Scientist: We have a 70-residue minibinder against a DUF1311 domain-containing protein from Alphaproteobacteria.

The target, possibly one domain of that protein, is: MFEFVFALAVASATEDLALALRRPLVECSQHLTNDRARHNCLRDLLRDAERELDSALDNARQEAGEADLDSSGMFRAAEMLETAHQHWQTYRDAECARRGALMFVSEESRTDITLDCQVAMTRARASELESN

The starting binder is: SFEEEQKKEIEKKIEKVESLIDKGKKEEAAEEYRKLYVDSLEKILAMKNREIRFSLLSKLEKIRKILNNN

The predicted pose of the binder on its target:
Amino acid sequence: MFEFVFALAVASATEDLALALRRPLVECSQHLTNDRARHNCLRDLLRDAERELDSALDNARQEAGEADLDSSGMFRAAEMLETAHQHWQTYRDAECARRGALMFVSEESRTDITLDCQVAMTRARASELESN
Amino acid sequence: SFEEEQKKEIEKKIEKVESLIDKGKKEEAAEEYRKLYVDSLEKILAMKNREIRFSLLSKLEKIRKILNNN
């Protein structure tokens, strides 16, 4: 029983419609009938999202470093951050591949869903690291 | 019943795109397909009835292959 909904799709229809309209596939929708251009558009969005995450991660590293100085390294916040990042990246890649595998109608559609998922999860993680 | 109503609504839009393709209006069909895809993909993926979901996804994929420039 594998009726799974994307994380963005689980953000229900009763939530912000503007957020739903910002999904990566929608941002690349001018290329829906050109597989190469669409996939390049999605890959560019992924690079942008990864730059956003790198910036958020650098800020989180500075915060963790300050916490470790304040605690004389007792809790190893910086080490925990790097471990969490590695596990998150592995999870993102595995989960997005899993979601893509559910699109058995074509390889191109599986690539669409995988990349859409990767962009969305990377943006969400960057926001998560930046949250108050 | 709700999903059957959604299916009928989406199928009407699919038929509009297919009609444009049949008339050779490829550019117009591509724009209508984009609107249909943007409006409907999330609804289709959320459907619990897997036969309806697969039927609609297969029809969307068939259109995409016909209209694909690459």

How does it sit?

Colleague: All structures and outcomes here are computed predictions, not measurements. The binder's helix 2 lies against target R23, V26, S29 and L32. Its helix 3 runs along the target from M103 to S109, and its C-terminal end reaches target T33 and D35. This is our parent sequence until a round improves on it.

Scientist: Binder R34, on helix 2, hydrogen-bonds to target S29 and leans on L32. Following R34→Q, how does binding compare with the parent sequence?

Colleague: It is predicted to be comparable, so the parent stays. Glutamine makes the same contacts, which suggests they don't require arginine's charge in this sequence.

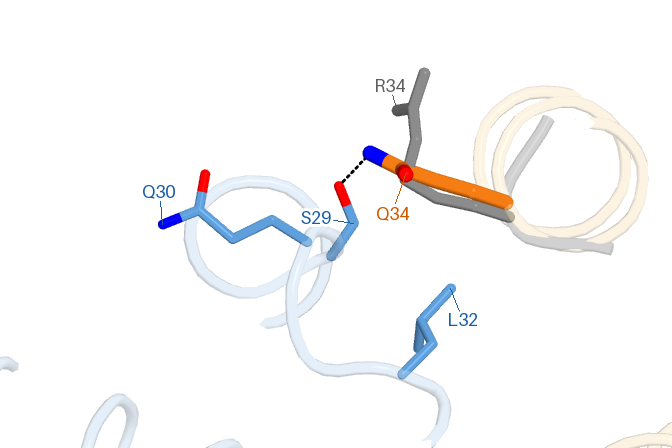
R34→Q beside target S29, Q30 and L32, with the old side chain gray, the new one orange and target residues blue. Dashes in these pictures mark polar contacts in a single prediction; a bond that most other predictions lack is treated as absent in the text.

Scientist: Binder E61, on helix 3, touches target V105 and hydrogen-bonds to S106 and S109. Is E61→T tighter, looser or the same?

Colleague: Looser, by prediction. Threonine only grazes those residues. Its short, branched side chain probably cannot engage the serines as a carboxylate does.

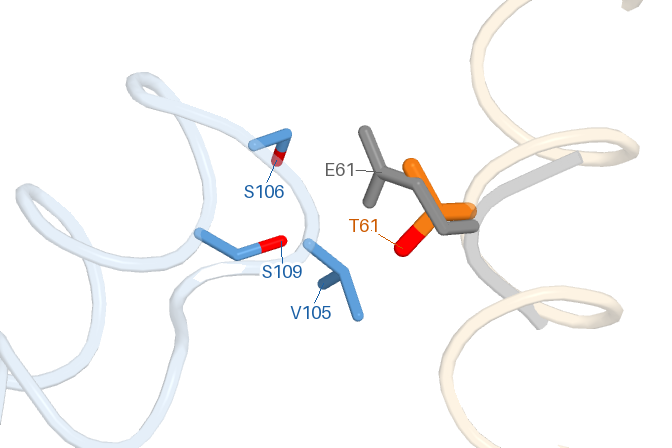
E61→T with target V105, S106 and S109.

Scientist: Would E61→H, facing those same serines, outcompete the parent?

Colleague: No, it is expected to lose. Histidine hydrogen-bonds to target S106 but not S109, and binder R64 loses its salt bridges. The ring may be a poor geometric substitute for a carboxylate.

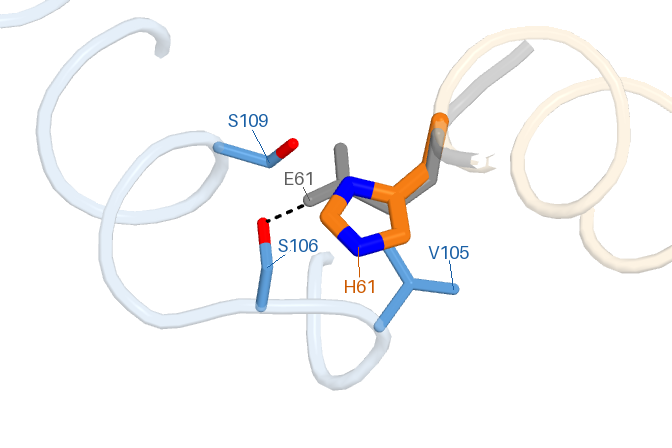
E61→H with target V105, S106 and S109.

Scientist: Binder K48, in a loop, has no lasting target contact. R64, on helix 3, forms salt bridges with target D35 and E108, near R38. How does K48→M with R64→D compare?

Colleague: Predicted binding is worse, and the binder can't be placed reliably. Aspartate might repel the target's acidic residues, but neither mutation can be singled out.

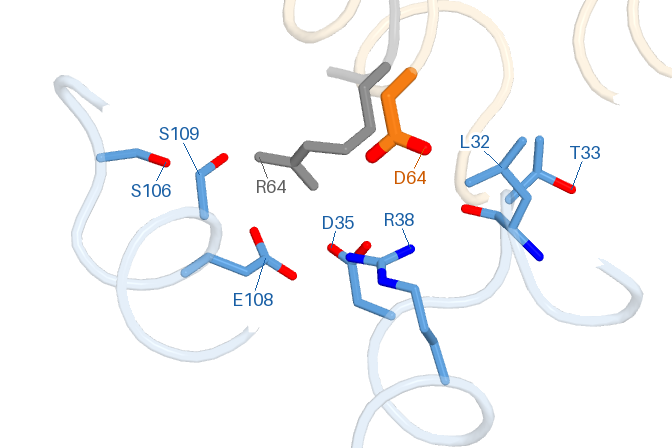
R64→D with target residues including D35, R38 and E108.

Scientist: What's the verdict on R64→H with N68→M? They replace that bridging arginine and a binder tail residue that hydrogen-bonds to the backbone of target D35.

Colleague: Looser in the prediction, again with an uncertain placement. Removing both polar links to target D35 could be responsible, but there are no dependable contacts to check.

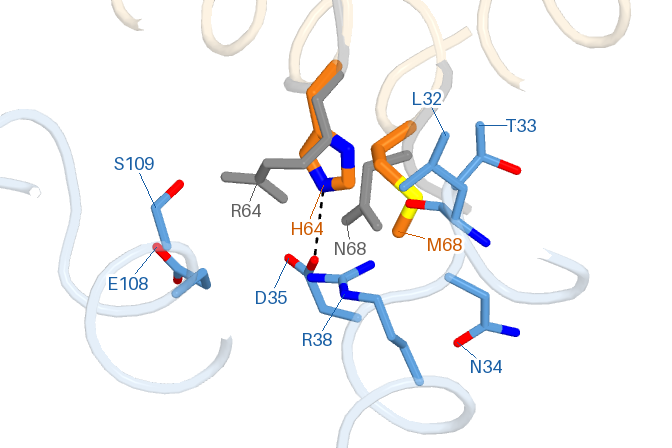
R64→H and N68→M with target residues including T33, D35 and R38.

Scientist: Binder F54, on helix 3, rests against target F104 and V105. Would F54→N outcompete the parent?

Colleague: Yes, it is predicted to, and it becomes the parent sequence. Asparagine still touches target F104 and adds a hydrogen bond to its backbone. That loop likely rewards a polar partner, which a phenyl ring can't be. Binder Y33 also gains contact with target L32, and binder L41 with target R23 and L25.

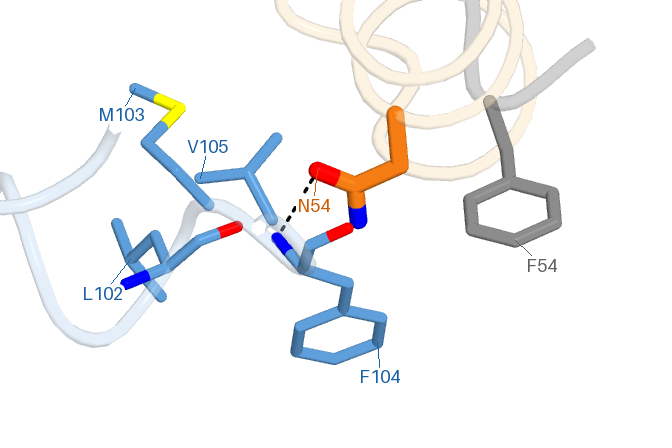
F54→N with target L102, M103, F104 and V105.

Scientist: Binder Y37, on helix 2, touches target L32. R64 now pairs with target D35, hydrogen-bonds to S109 and lies against R38. How does Y37→F with R64→M compare?

Colleague: It is modelled to bind better, and both mutations carry forward. Phenylalanine contacts target L25 as well as L32, a hydrophobic patch that may suit a ring without a hydroxyl. Methionine gives up the polar bonds but stays against target R38, presumably relieving repulsion between positive charges. Either change could be driving the gain.

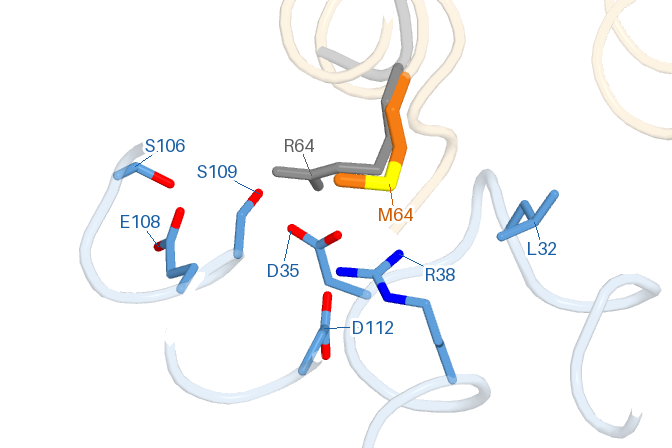
R64→M with target residues including D35, R38 and S109.

Scientist: With binder F37 against target L25 and L32, is F37→L tighter, looser or the same?

Colleague: Much looser, as computed. Leucine loses target L25 and only skims V26, S29 and L32, while binder V38 loses target V26. Being hydrophobic seems insufficient without the ring's reach and broad face.

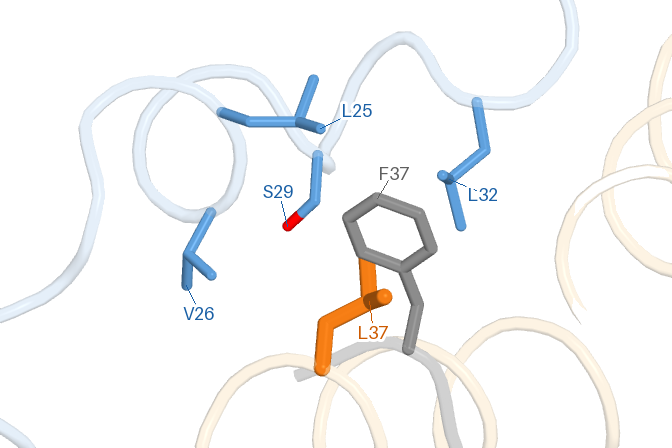
F37→L with target L25, V26, S29 and L32.

Scientist: In this parent, binder E61 hydrogen-bonds to target S106 and S109, and to the S106 backbone too. Would E61→T outcompete it?

Colleague: No, it is predicted to lose by a wide margin. Threonine bonds only to target S109, and binder N54 loses its bond to the backbone of target F104. Glutamate may help hold that whole target loop against helix 3.

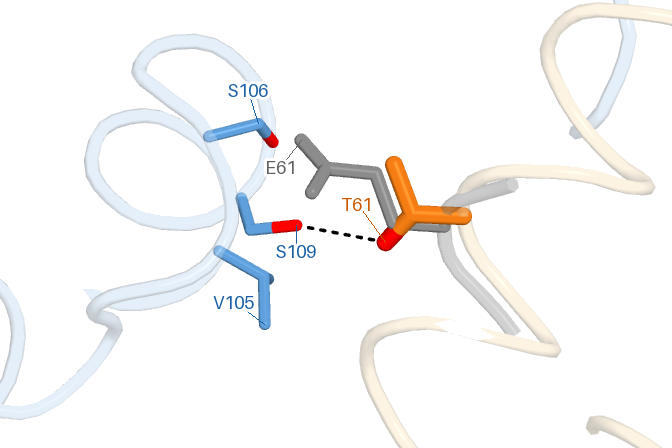
E61→T beside target V105, S106 and S109.

Scientist: And how does E61→H compare, in that same serine network?

Colleague: Far worse for predicted binding. Histidine touches target V105 and bonds to S109, but lets go of S106. Binder N54 again loses its backbone bond, and binder M64 parts from target R38, so the disturbance appears to spread along the helix.

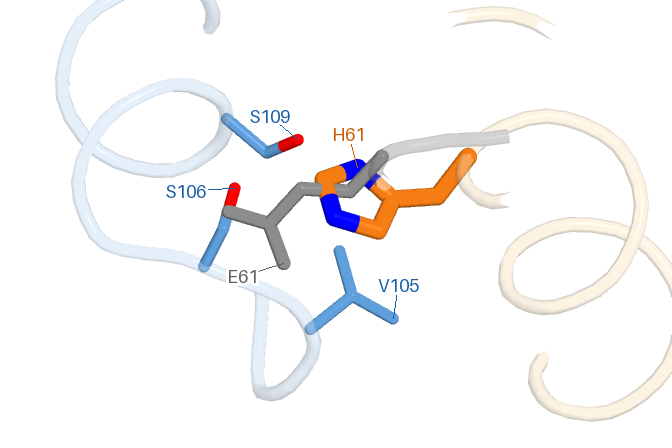
E61→H beside target V105, S106 and S109.

Scientist: Binder N54 touches target F104 and bonds to its backbone. Your verdict on the reversal, N54→F?

Colleague: Looser is the prediction. The ring still meets target F104 but can't make the hydrogen bond, and binder R53 loses target M103. That supports the idea that this position benefits from a polar side chain.

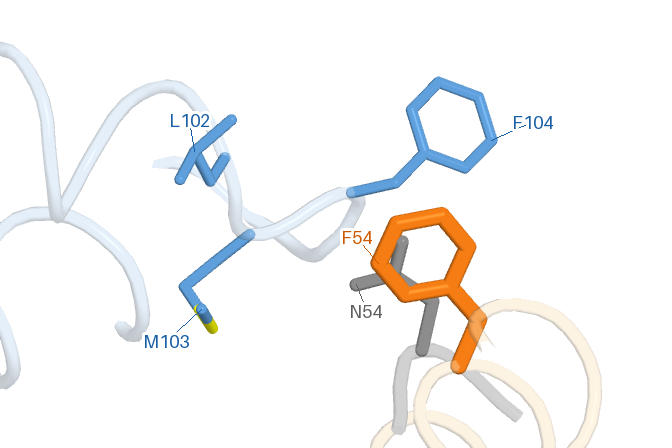
N54→F with target L102, M103 and F104.

Scientist: Would E61→Q with N69→I outcompete the parent? Binder E61 holds the target serines, and N69, in the tail, bonds backbone to backbone with target T33.

Colleague: No, it is expected to lose heavily. The binder sits differently, with glutamine bonding to target Q30 and T33 and isoleucine finding no stable partner. Losing the carboxylate may release the serine site, though the tail mutation could contribute.

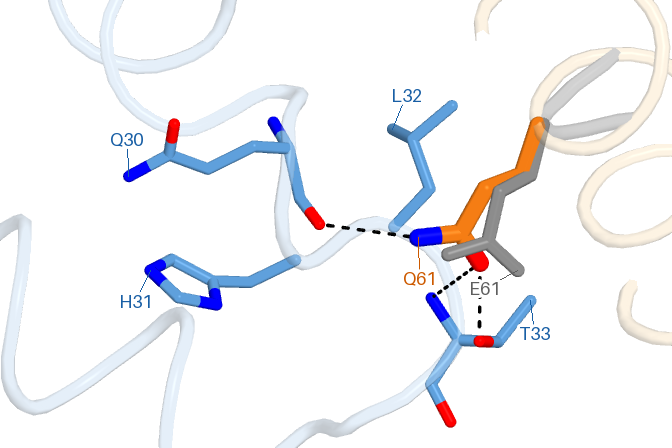
E61→Q with target Q30 through T33, the old binder overlaid on the new pose.

Scientist: Binder E42, on helix 2, forms a salt bridge with target R23, and L57, on helix 3, touches target M103. How does E42→V with L57→F compare?

Colleague: Computed binding is far worse. Valine touches target R23 without pairing with its charge. Phenylalanine keeps target M103 and reaches I113, but binder L45 loses its contacts and N54 its backbone bond. The missing salt bridge, crowding by the ring, or both could be responsible.

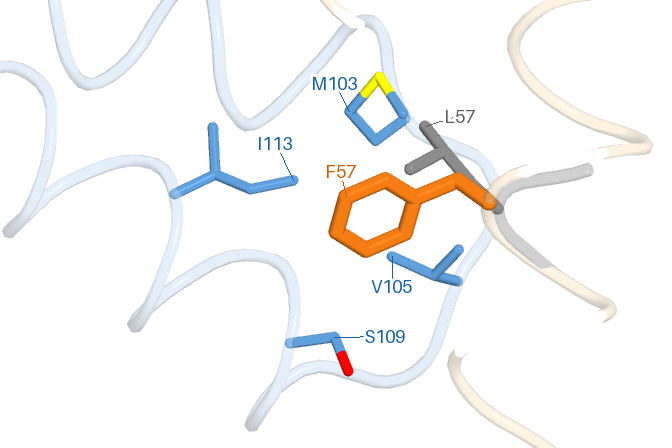
L57→F with target M103, V105, S109 and I113.

Scientist: Binder L67, ending helix 3, rests on target T33, and N68 hydrogen-bonds to target D35. Is L67→S with N68→L tighter, looser or the same?

Colleague: Looser, as modelled. Serine makes no lasting contact, and the new leucine only brushes target T33, whose backbone bond shifts from binder N69 to N70. The site seems to prefer the original order, nonpolar then polar, though the effects aren't separated.

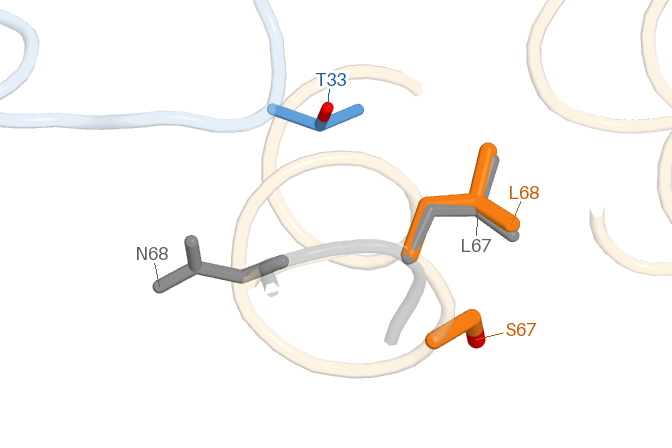
L67→S and N68→L with target T33, the old binder overlaid on the new pose.

Scientist: Binder E61 bonds to the target serines, while K65, a turn along, hardly reaches target S106. Would E61→D with K65→L outcompete the parent?

Colleague: Plausibly not; the predictions look evenly matched, so the parent stays. Aspartate preserves the hydrogen bonds to target S106, its backbone and S109, while leucine stays off the interface. The carboxylate appears to matter more than side-chain length.

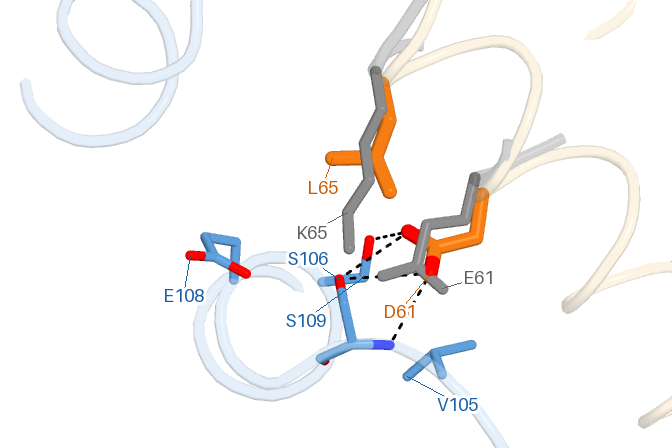
E61→D and K65→L with target V105, S106, E108 and S109.

Scientist: Binder F37 lies against target L25 and L32, and R53, on helix 3, against target M103. How does F37→E with R53→K compare?

Colleague: It is predicted to bind far worse, with no trustworthy placement. Putting a charge against leucines is the likelier cause, given how sensitive position 37 is, but the lysine isn't cleared.

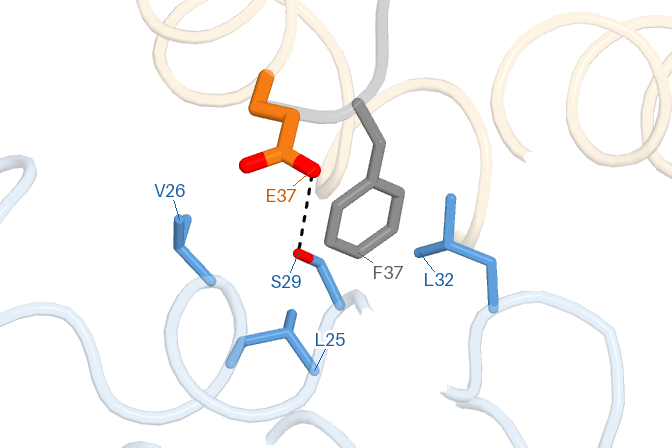
F37→E with target L25, V26, S29 and L32.

Scientist: Binder R50, early in helix 3, has no consistent target contact. What's the verdict on R50→S?

Colleague: Tighter, by prediction, and it becomes the parent sequence. Serine only just reaches target F104, so its contacts don't explain the gain. Removing a bulky, charged side chain near that loop may help.

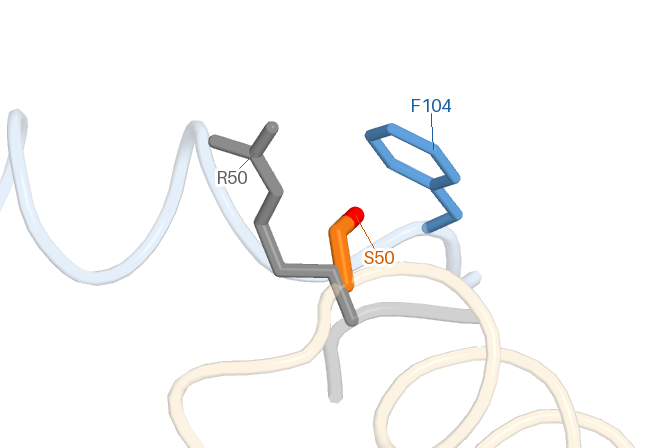
R50→S with target F104.

Scientist: Binder R34 now lies against target S29 and L32 without a hydrogen bond. Would R34→Q outcompete this parent?

Colleague: No, it is predicted to lose badly. The binder takes a different pose, leaving glutamine faintly in touch with target L21 and R23. The contacts don't reveal why a mutation that is neutral in the starting design costs so much here, but tolerance evidently depends on the surrounding sequence.

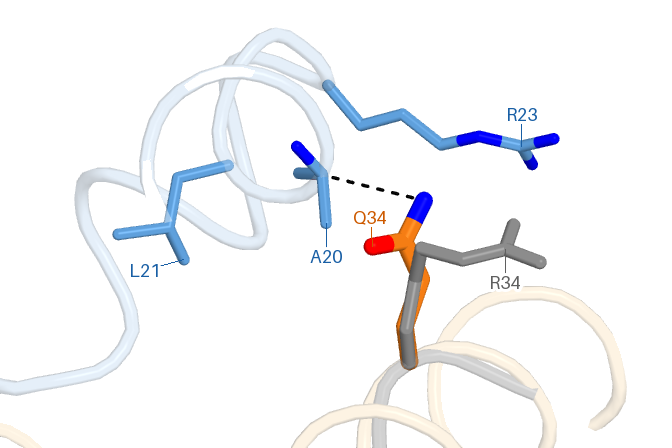
R34→Q with target A20, L21 and R23, the old binder overlaid on the new pose.

Scientist: Which design comes out best overall?

Colleague: The one carrying Y37→F, R50→S, F54→N and R64→M. It is predicted to bind far better than the start, with a confidently modelled interface.

Its sequence is: SFEEEQKKEIEKKIEKVESLIDKGKKEEAAEEYRKLFVDSLEKILAMKNSEIRNSLLSKLEKIMKILNNN

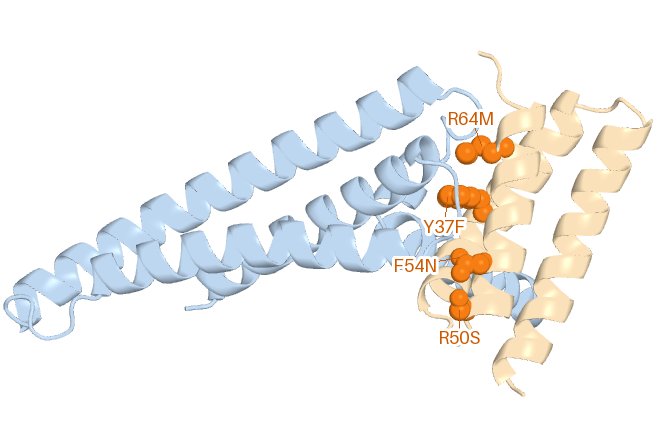
The whole final complex, with the target pale blue, the binder pale orange and side chains that differ from the start as orange spheres.

Scientist: So what does this target want from a binder?

Colleague: On helix 2, the predictions favor an aromatic ring at 37 against target L25 and L32, supported by binder Y33, V38 and L41. They favor keeping arginine at 34, and the best design retains glutamate at 42 opposite target R23.

On helix 3, they favor polar partners for the target's loop and serines: asparagine at 54 for the backbone of target L102 and F104, and a carboxylate at 61 for target S106 and S109. Serine is preferred to arginine at 50. Paired mutations give less certain support to leucine at 57 against target M103, methionine at 64 beside target R38, leucine at 67 on target T33 and asparagine at 68 for target D35.

They argue against a smaller or charged residue at 37, phenylalanine at 54, losing the carboxylate at 61, and probably aspartate or histidine at 64. They also caution against assuming that a mutation tolerated in one parent sequence is safe in the next.